# Substitutions in a minibinder against a hybrid sensor histidine kinase

The target is a hybrid sensor histidine kinase/response regulator from Chloroflexota, possibly a single domain of it.

Target sequence: MDEILATVQQIETHYQTLVASDLDDETAEDVDEIRIGLESIRSQLDAIQDLPVEQYPKSIVHDLRSPVGAISGFTEIMLDTDPLTDEQEAIVEQIHHLAVTLRDMITTYFRRG

Starting minibinder: SPERDAAGTQGAKDLKKAAFALFLVPDKAEIAKKIKEIAAGVDEVRKLAYGLENAEVRENVLKTLRDTEDVNVDVAND

This is the structural model for those sequences.
């Protein structure tokens, strides 16, 4: 759990840097989809962090992986097609890599072995 | 035509974005509706792409549409 929360915090920090930059209008729309995904992930993690494992929603892996998939998908599109400065591109690359890592972490952590 | 090239490129890009956005939609009935809308849009842009003379643009548009169809399948199976 702590590693998942740390990874989410890193994405949130990068997102804040990105949104504070001078974004093209289309890029700003893509960044807003990242915000929606992050809020969904945080809301779900906050809701379960004080619950015993047996009370976790059975769908928790699917419910967390959906917004992570959206973040990785929108960052991929941004890198391919949006007008990004070099600095913005580096930030978006970090978010993308962290989202891919986070997806794997969620699968491993919540899987009952 | 540069205008048709740009329309096909932007149309395919918008459809791919719309497909990824479905991972953020909570209502299953709305997801199903939007999958149908995206699929119809893919068919329309594919017809436009077949008419593009620039082979590089045409192939890039068609790839983006295939990616979009793959995302729609992933969303539908989620």

All structures and effects on binding described here are computed, and none has been tested by experiment.

## Round 1: Gln10Arg + Phe23His + Asp78Tyr

These substitutions are expected to reduce affinity relative to the starting design, which remains the current lead. Binder Arg10 forms a salt bridge with target Glu26, which glutamine only grazed. His23 adds hydrogen bonds to target Ser66, while Tyr78 trades a hydrogen bond to that serine for packing against target His62. The added polar contacts may not repay the cost of replacing a hydrophobic ring at position 23.

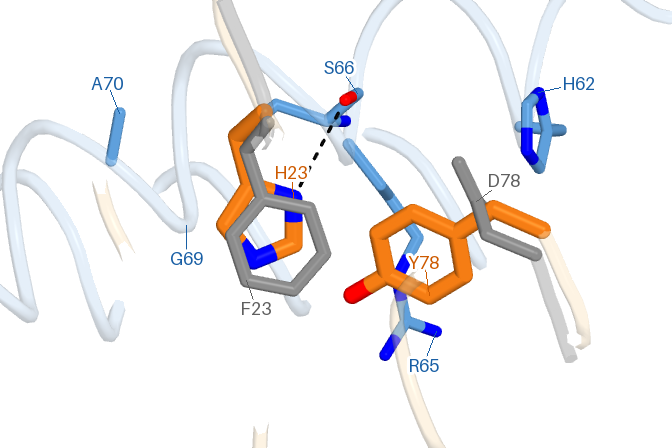
Phe23His and Asp78Tyr near target His62, Ser66 and Ala70, with old side chains gray, new ones orange and target residues blue. Only one of the repeated predictions is pictured each time, with dashes for its possible hydrogen bonds; the text follows the consensus of the predictions, so the two can differ.

## Round 2: Asp14Glu + Lys16Asn + Phe20Tyr

This variant is predicted to bind far more weakly, and no reliable complex emerges. In the lead, binder Lys16 pairs with target Glu76 and rests on Ile77, a job for which asparagine is short and uncharged. Glu14 retains a negative charge that already sat near target Glu26. The effect of adding a hydroxyl to the binder's Phe20 cannot be separated from these changes.

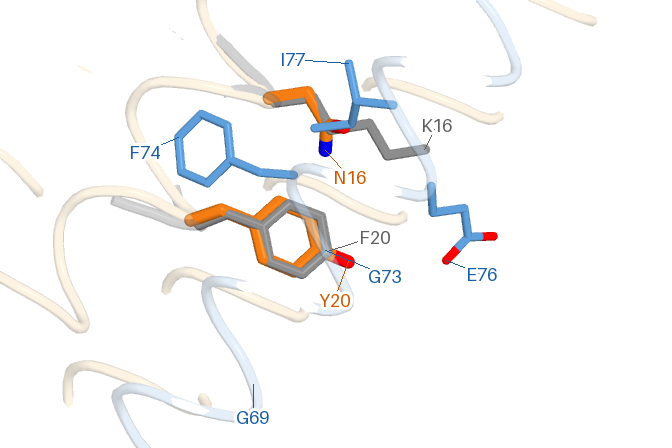
Phe20Tyr and Lys16Asn beside target Gly73, Phe74, Glu76 and Ile77.

## Round 3: Lys17Tyr + Phe23Trp

The pair comes out far behind in the prediction, with its placement on the target uncertain. Binder Lys17 normally does two jobs: its charged tip bridges to target Glu26 and Asp30, and its hydrocarbon stem lies against Phe74 and Ile77. Tyrosine cannot supply that charge, and Trp23 demands more room beside target Ser66 and Ala70.

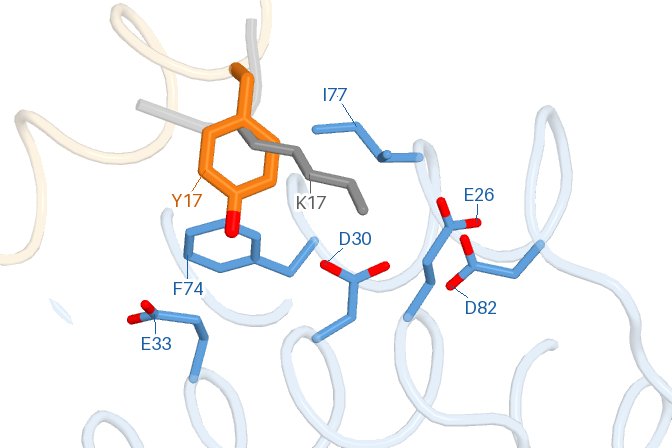
Lys17Tyr with target Glu26, Asp30, Phe74 and Ile77.

## Round 4: Gln10Val + Phe20Tyr

Together these are expected to enhance affinity, and the variant becomes the current lead. Binder Tyr20 preserves the ring's packing on target Gly73, Phe74 and Ile77 and adds a hydrogen bond to Glu76. Val10 makes no steady contact, and binder Lys13 loses its polar links to target Thr81 and Asp82. Tyrosine is the plausible source of the gain, though it is not tested alone. Its presence here also points to the other substitutions as the trouble in round 2.

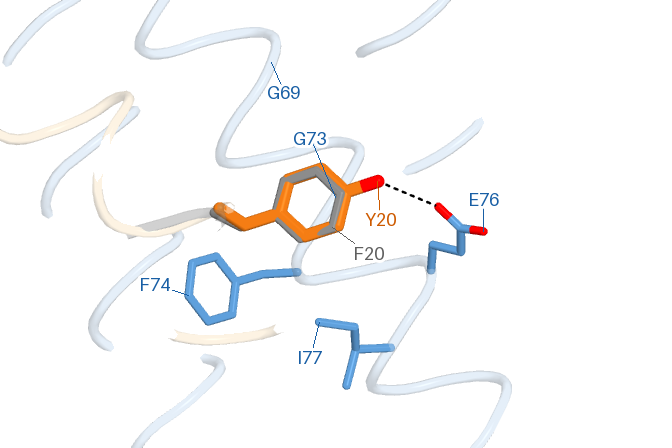
Phe20Tyr among target Gly73, Phe74, Glu76 and Ile77.

## Round 5: Lys16Glu + Lys17Arg + Phe23Met

Much weaker binding is predicted, and the model finds no convincing arrangement. Binder Glu16 brings a negative charge toward an acidic surface that includes target Glu76. Arg17 keeps its charge but has a broader tip, and Met23 replaces a rigid ring with a flexible chain. Any of these could contribute.

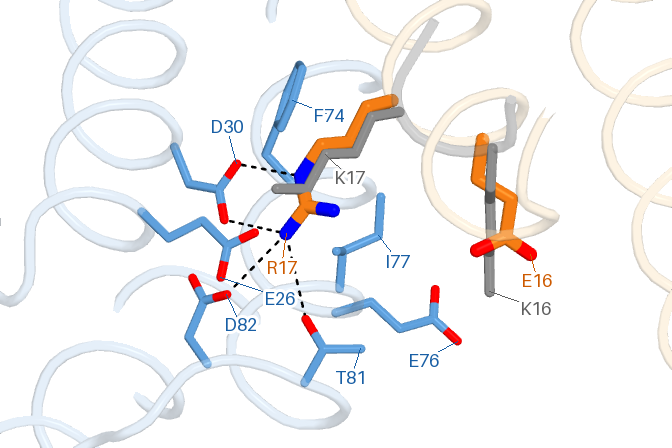
Lys17Arg and Lys16Glu near target Glu26, Asp30, Glu76 and Ile77.

## Round 6: Lys17Asn + Leu24Tyr

This combination is expected to reduce affinity sharply, leaving no trustworthy pose. In the lead, binder Leu24 nestles among target Glu33, Ile36, Pro67 and Ala70, where a long aromatic side chain may fit poorly. Asn17 also gives up the charge that paired with target Glu26 and Asp30.

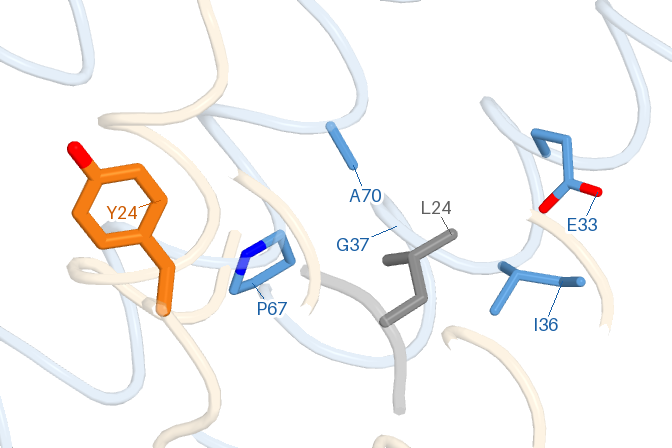
Leu24Tyr, laid onto the earlier design's pose, with target Glu33, Ile36, Pro67 and Ala70.

## Round 7: Lys13Asn + Lys16Trp + Phe23His

The design falls far behind in the prediction and cannot be placed with confidence. The binder sheds positive charge at both 13 and 16, including the lysine that paired with target Glu26. It also puts a bulky ring where Lys16 lay on target Ile77, and a polar one at 23. Poorer charge complementarity is a likely part of the cost.

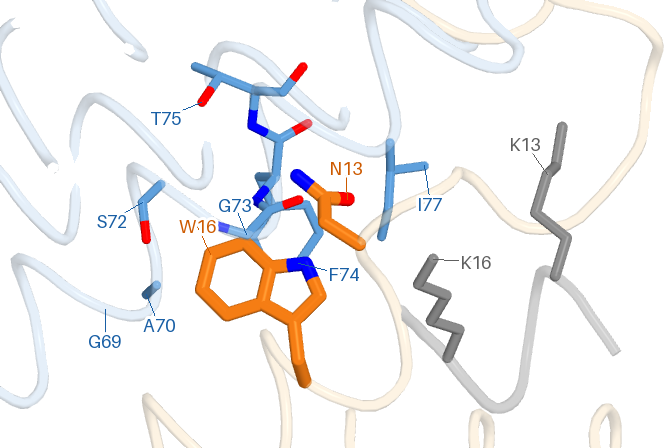
Lys16Trp and Lys13Asn, laid onto the earlier design's pose, with target Gly73, Phe74 and Ile77.

## Round 8: Asp67Glu + Asp78Ser

This variant is predicted to bind more tightly and takes over as the current lead. Binder residue 67 has no steady target contact before or after. Ser78, at the binder's C-terminus, only brushes target His62 and Ser66, where aspartate made hydrogen bonds, while binder Phe23 extends its packing to target Gly69. The contacts do not clearly explain the gain, although removing a negative charge may help against an acidic target.

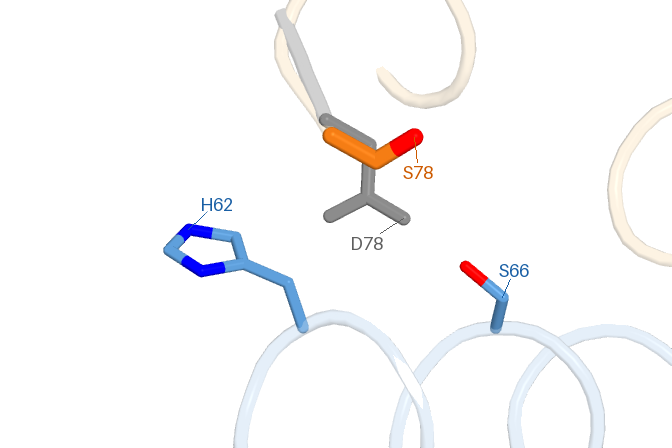
Asp78Ser next to target His62 and Ser66.

## Round 9: Val10Gln + Lys33Arg + Asn60Lys

The trio comes out ahead in the prediction, so all three substitutions are carried forward. The restored binder Gln10 grazes target Glu26, Arg33 makes no steady contact, and Lys60 just reaches target Asp80. Binder Lys13 regains its hydrogen bond to target Thr81, while Tyr20 loses its bond to target Glu76. Extra positive charge may help, but these small shifts identify no clear cause.

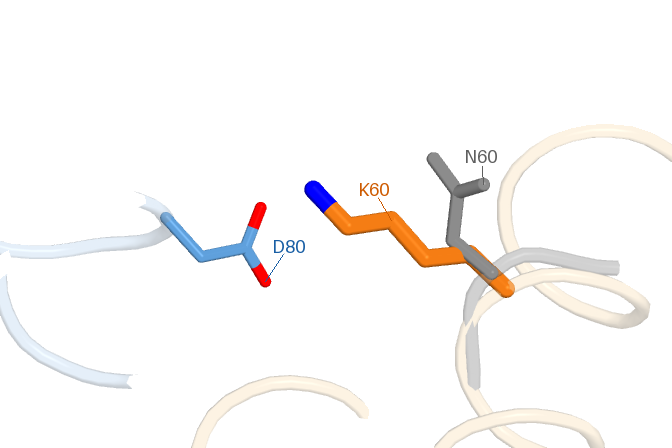
Asn60Lys and target Asp80.

## Round 10: Lys17Ser + Tyr20Trp

A large drop in affinity is expected from this pair. Binder Ser17 loses the salt bridges to target Glu26 and Asp30 and scarcely reaches Phe74 and Ile77. Trp20 keeps the old packing and spreads onto target Gly69, which binder Phe23 no longer contacts. The larger ring seems to take over a neighbor's surface without making up for the missing lysine.

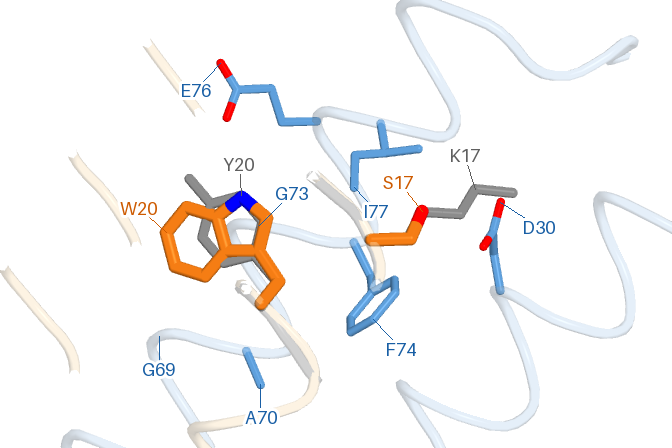
Tyr20Trp and Lys17Ser with target Asp30, Gly69, Phe74 and Ile77.

## Round 11: Lys13Tyr + Leu24Asp

The binder is predicted to hold far more weakly, with no dependable pose. Its Lys13 had formed salt bridges to target Glu26 and Asp82, which tyrosine cannot reproduce. Asp24 would put a carboxylate against nonpolar target Ile36 and Pro67 and near acidic Glu33, probably combining a desolvation penalty with repulsion.

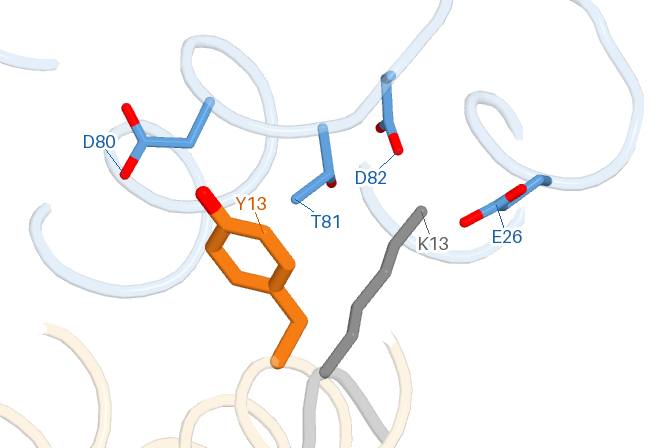
Lys13Tyr near target Glu26, Thr81 and Asp82.

## Round 12: Lys17Met + Leu24Tyr + Lys60Asn

This set lands far behind in the prediction, and its binding mode is unresolved. Binder Met17 resembles lysine's stem but lacks the charge for target Glu26 and Asp30. Tyr24 again enlarges the residue facing target Ile36, and Asn60 removes a charge near target Asp80. With these changed together, the value of the Lys17 charge alone stays uncertain.

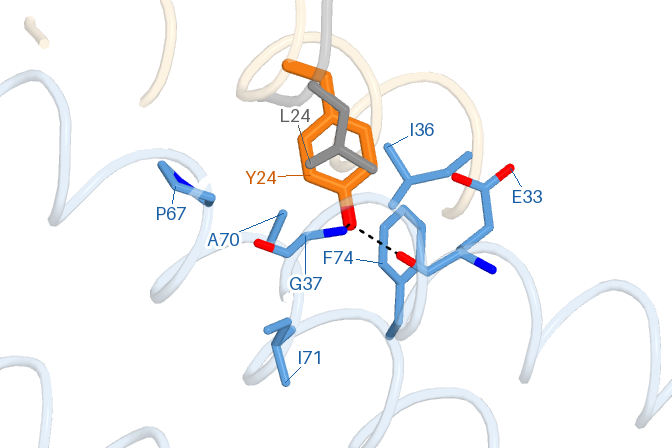
Leu24Tyr among target Glu33, Ile36, Pro67 and Ala70.

## Round 13: Lys16Met + Leu24Glu

Affinity is expected to fall steeply, and the modeled complex is unreliable. Binder Met16 could still lie on target Ile77 but cannot form a salt bridge with Glu76. Glu24, like aspartate before it, offers a negative charge to the target's largely nonpolar site beside Glu33, and its extra length is unlikely to fix that mismatch.

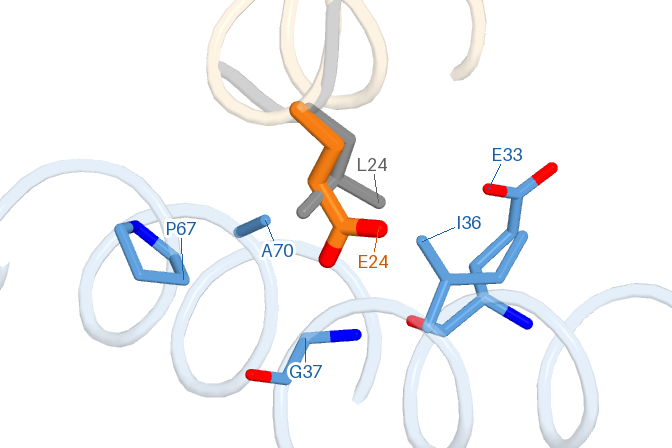
Leu24Glu, laid onto the earlier design's pose, beside target Glu33, Ile36 and Pro67.

## Round 14: Gln10Asn + Tyr20Asn + Ser78Leu

Here the prediction is much weaker binding. Binder Asn10 loses a marginal contact with target Glu26, Leu78 adds packing on target Ser66, and Lys13 drops its hydrogen bond to target Thr81. Asn20 still touches target Gly73, Phe74 and Ile77, but a small polar amide probably covers this patch less well than a ring. Touching the same residues need not mean packing equally well.

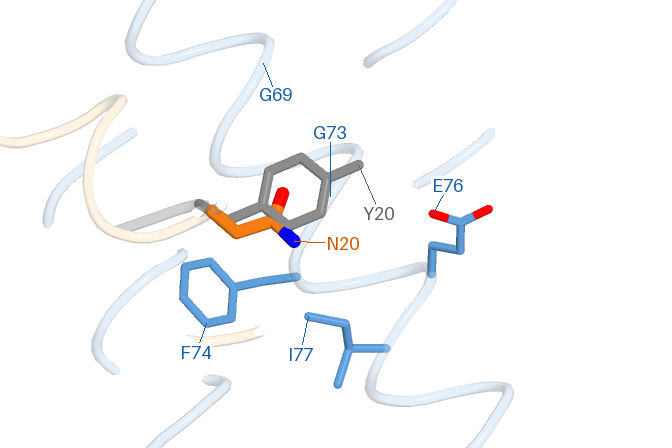
Tyr20Asn against target Gly73, Phe74 and Ile77.

## Round 15: Phe23Trp + Leu24Ile

These neighboring substitutions are expected to reduce affinity greatly. Binder Trp23 covers the same target residues as phenylalanine: Ser66, Gly69 and Ala70. Ile24 retains target Ile36 and Pro67 but loses Glu33 and Ala70. Isoleucine branches closer to the backbone than leucine, so shape may matter here as well as hydrophobicity, though the bulkier Trp23 could share the cost.

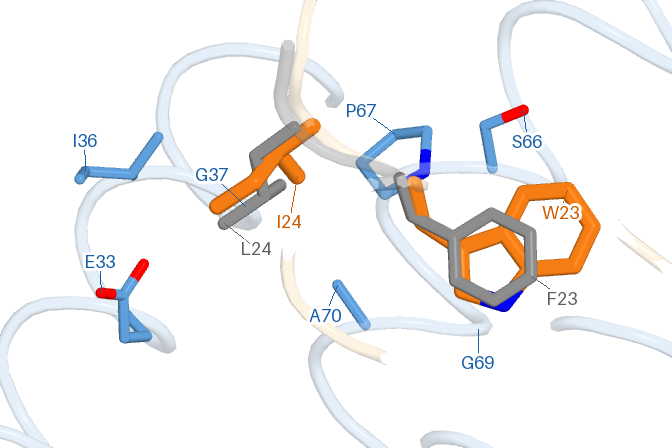
Leu24Ile and Phe23Trp with target Glu33, Ile36, Ser66, Pro67 and Ala70.

## Round 16: Lys17Asn + Lys60Phe

The variant comes out far behind in the prediction, without a well-defined position on the target. Both substitutions remove positive charge from the binder. Lys60 had only a glancing contact with target Asp80, so losing the Lys17 salt bridges to target Glu26 and Asp30 is the likelier cause.

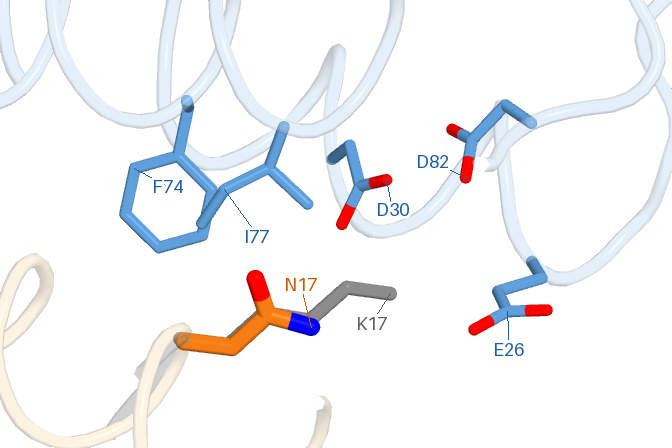
Lys17Asn, laid onto the earlier design's pose, with target Glu26, Asp30, Phe74 and Ile77.

## Round 17: Lys17Val + Phe23Ser

This design is predicted to bind much more weakly, and its pose is in doubt. Binder Val17 is short, uncharged and poorly suited to a helix. Ser23 has little surface with which to replace the ring lying over target Ser66, Gly69 and Ala70. Both changes probably leave gaps in the interface.

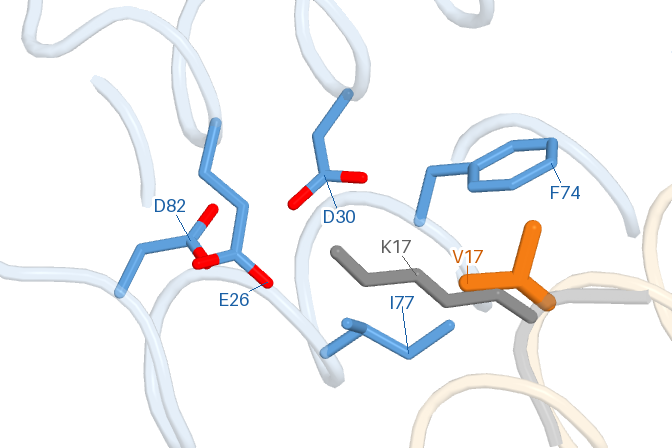
Lys17Val facing target Glu26, Asp30, Phe74 and Ile77.

## Round 18: Lys17Arg + Tyr20Gln + Leu24Phe

A large loss of affinity is expected, again without a credible complex. Binder Gln20 removes the ring from target Gly73, Phe74 and Ile77, while Phe24 introduces one where leucine fitted beside target Ile36. Arg17 preserves the positive charge, but its companions make it impossible to judge on its own.

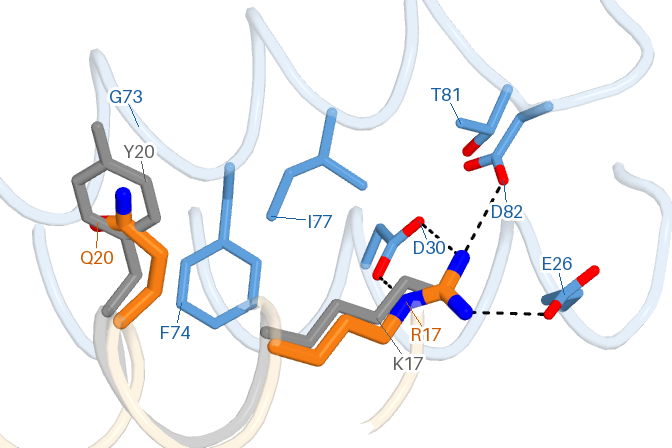
Lys17Arg and Tyr20Gln near target Glu26, Asp30, Phe74 and Ile77.

## The final design

The best design overall is the lead from round 9. It carries Phe20Tyr + Lys33Arg + Asn60Lys + Asp67Glu + Asp78Ser, with position 10 back to glutamine. It is predicted to bind far more tightly than the starting design, and its interface is modeled with confidence.

Final minibinder: SPERDAAGTQGAKDLKKAAYALFLVPDKAEIARKIKEIAAGVDEVRKLAYGLENAEVREKVLKTLRETEDVNVDVANS

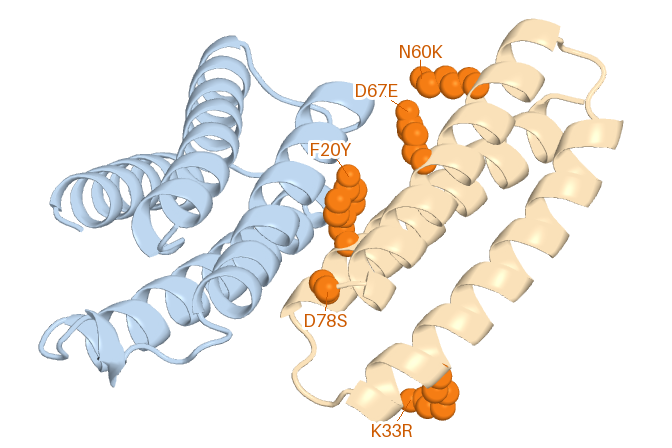
The final complex, with the target pale blue, the binder pale orange and side chains that differ from the start as orange spheres.

## What this target wants from a binder

The predictions favor a first binder helix that offers positive charge along one stretch and close nonpolar packing along the next. Binder Lys13 pairs with target Glu26 and Asp82, Lys16 with Glu76, and Lys17 with Glu26 and Asp30. Their long stems also pack against the target. Every variant replacing one of these lysines falls far behind, even with arginine at 17, although each carries other changes too.

For packing, the predictions favor an aromatic ring at binder position 20, tyrosine in the best design, over target Gly73, Phe74 and Ile77. Beside it, binder Ala21 rests on target Phe74, and Phe23 covers target Ser66, Gly69 and Ala70. Position 24 appears to need leucine's shape against target Ile36 and Pro67, since acidic, aromatic and even isoleucine replacements occur only in much weaker predicted binders.

The periphery is more tolerant: the predicted gains include a small neutral serine at binder position 78 and a lysine at 60, neither tested alone. The modeled results argue against stripping positive charge from the first helix, adding acids at 16 or 24, and trading the rings at 20 and 23 for polar nonaromatic residues or bulky tryptophan.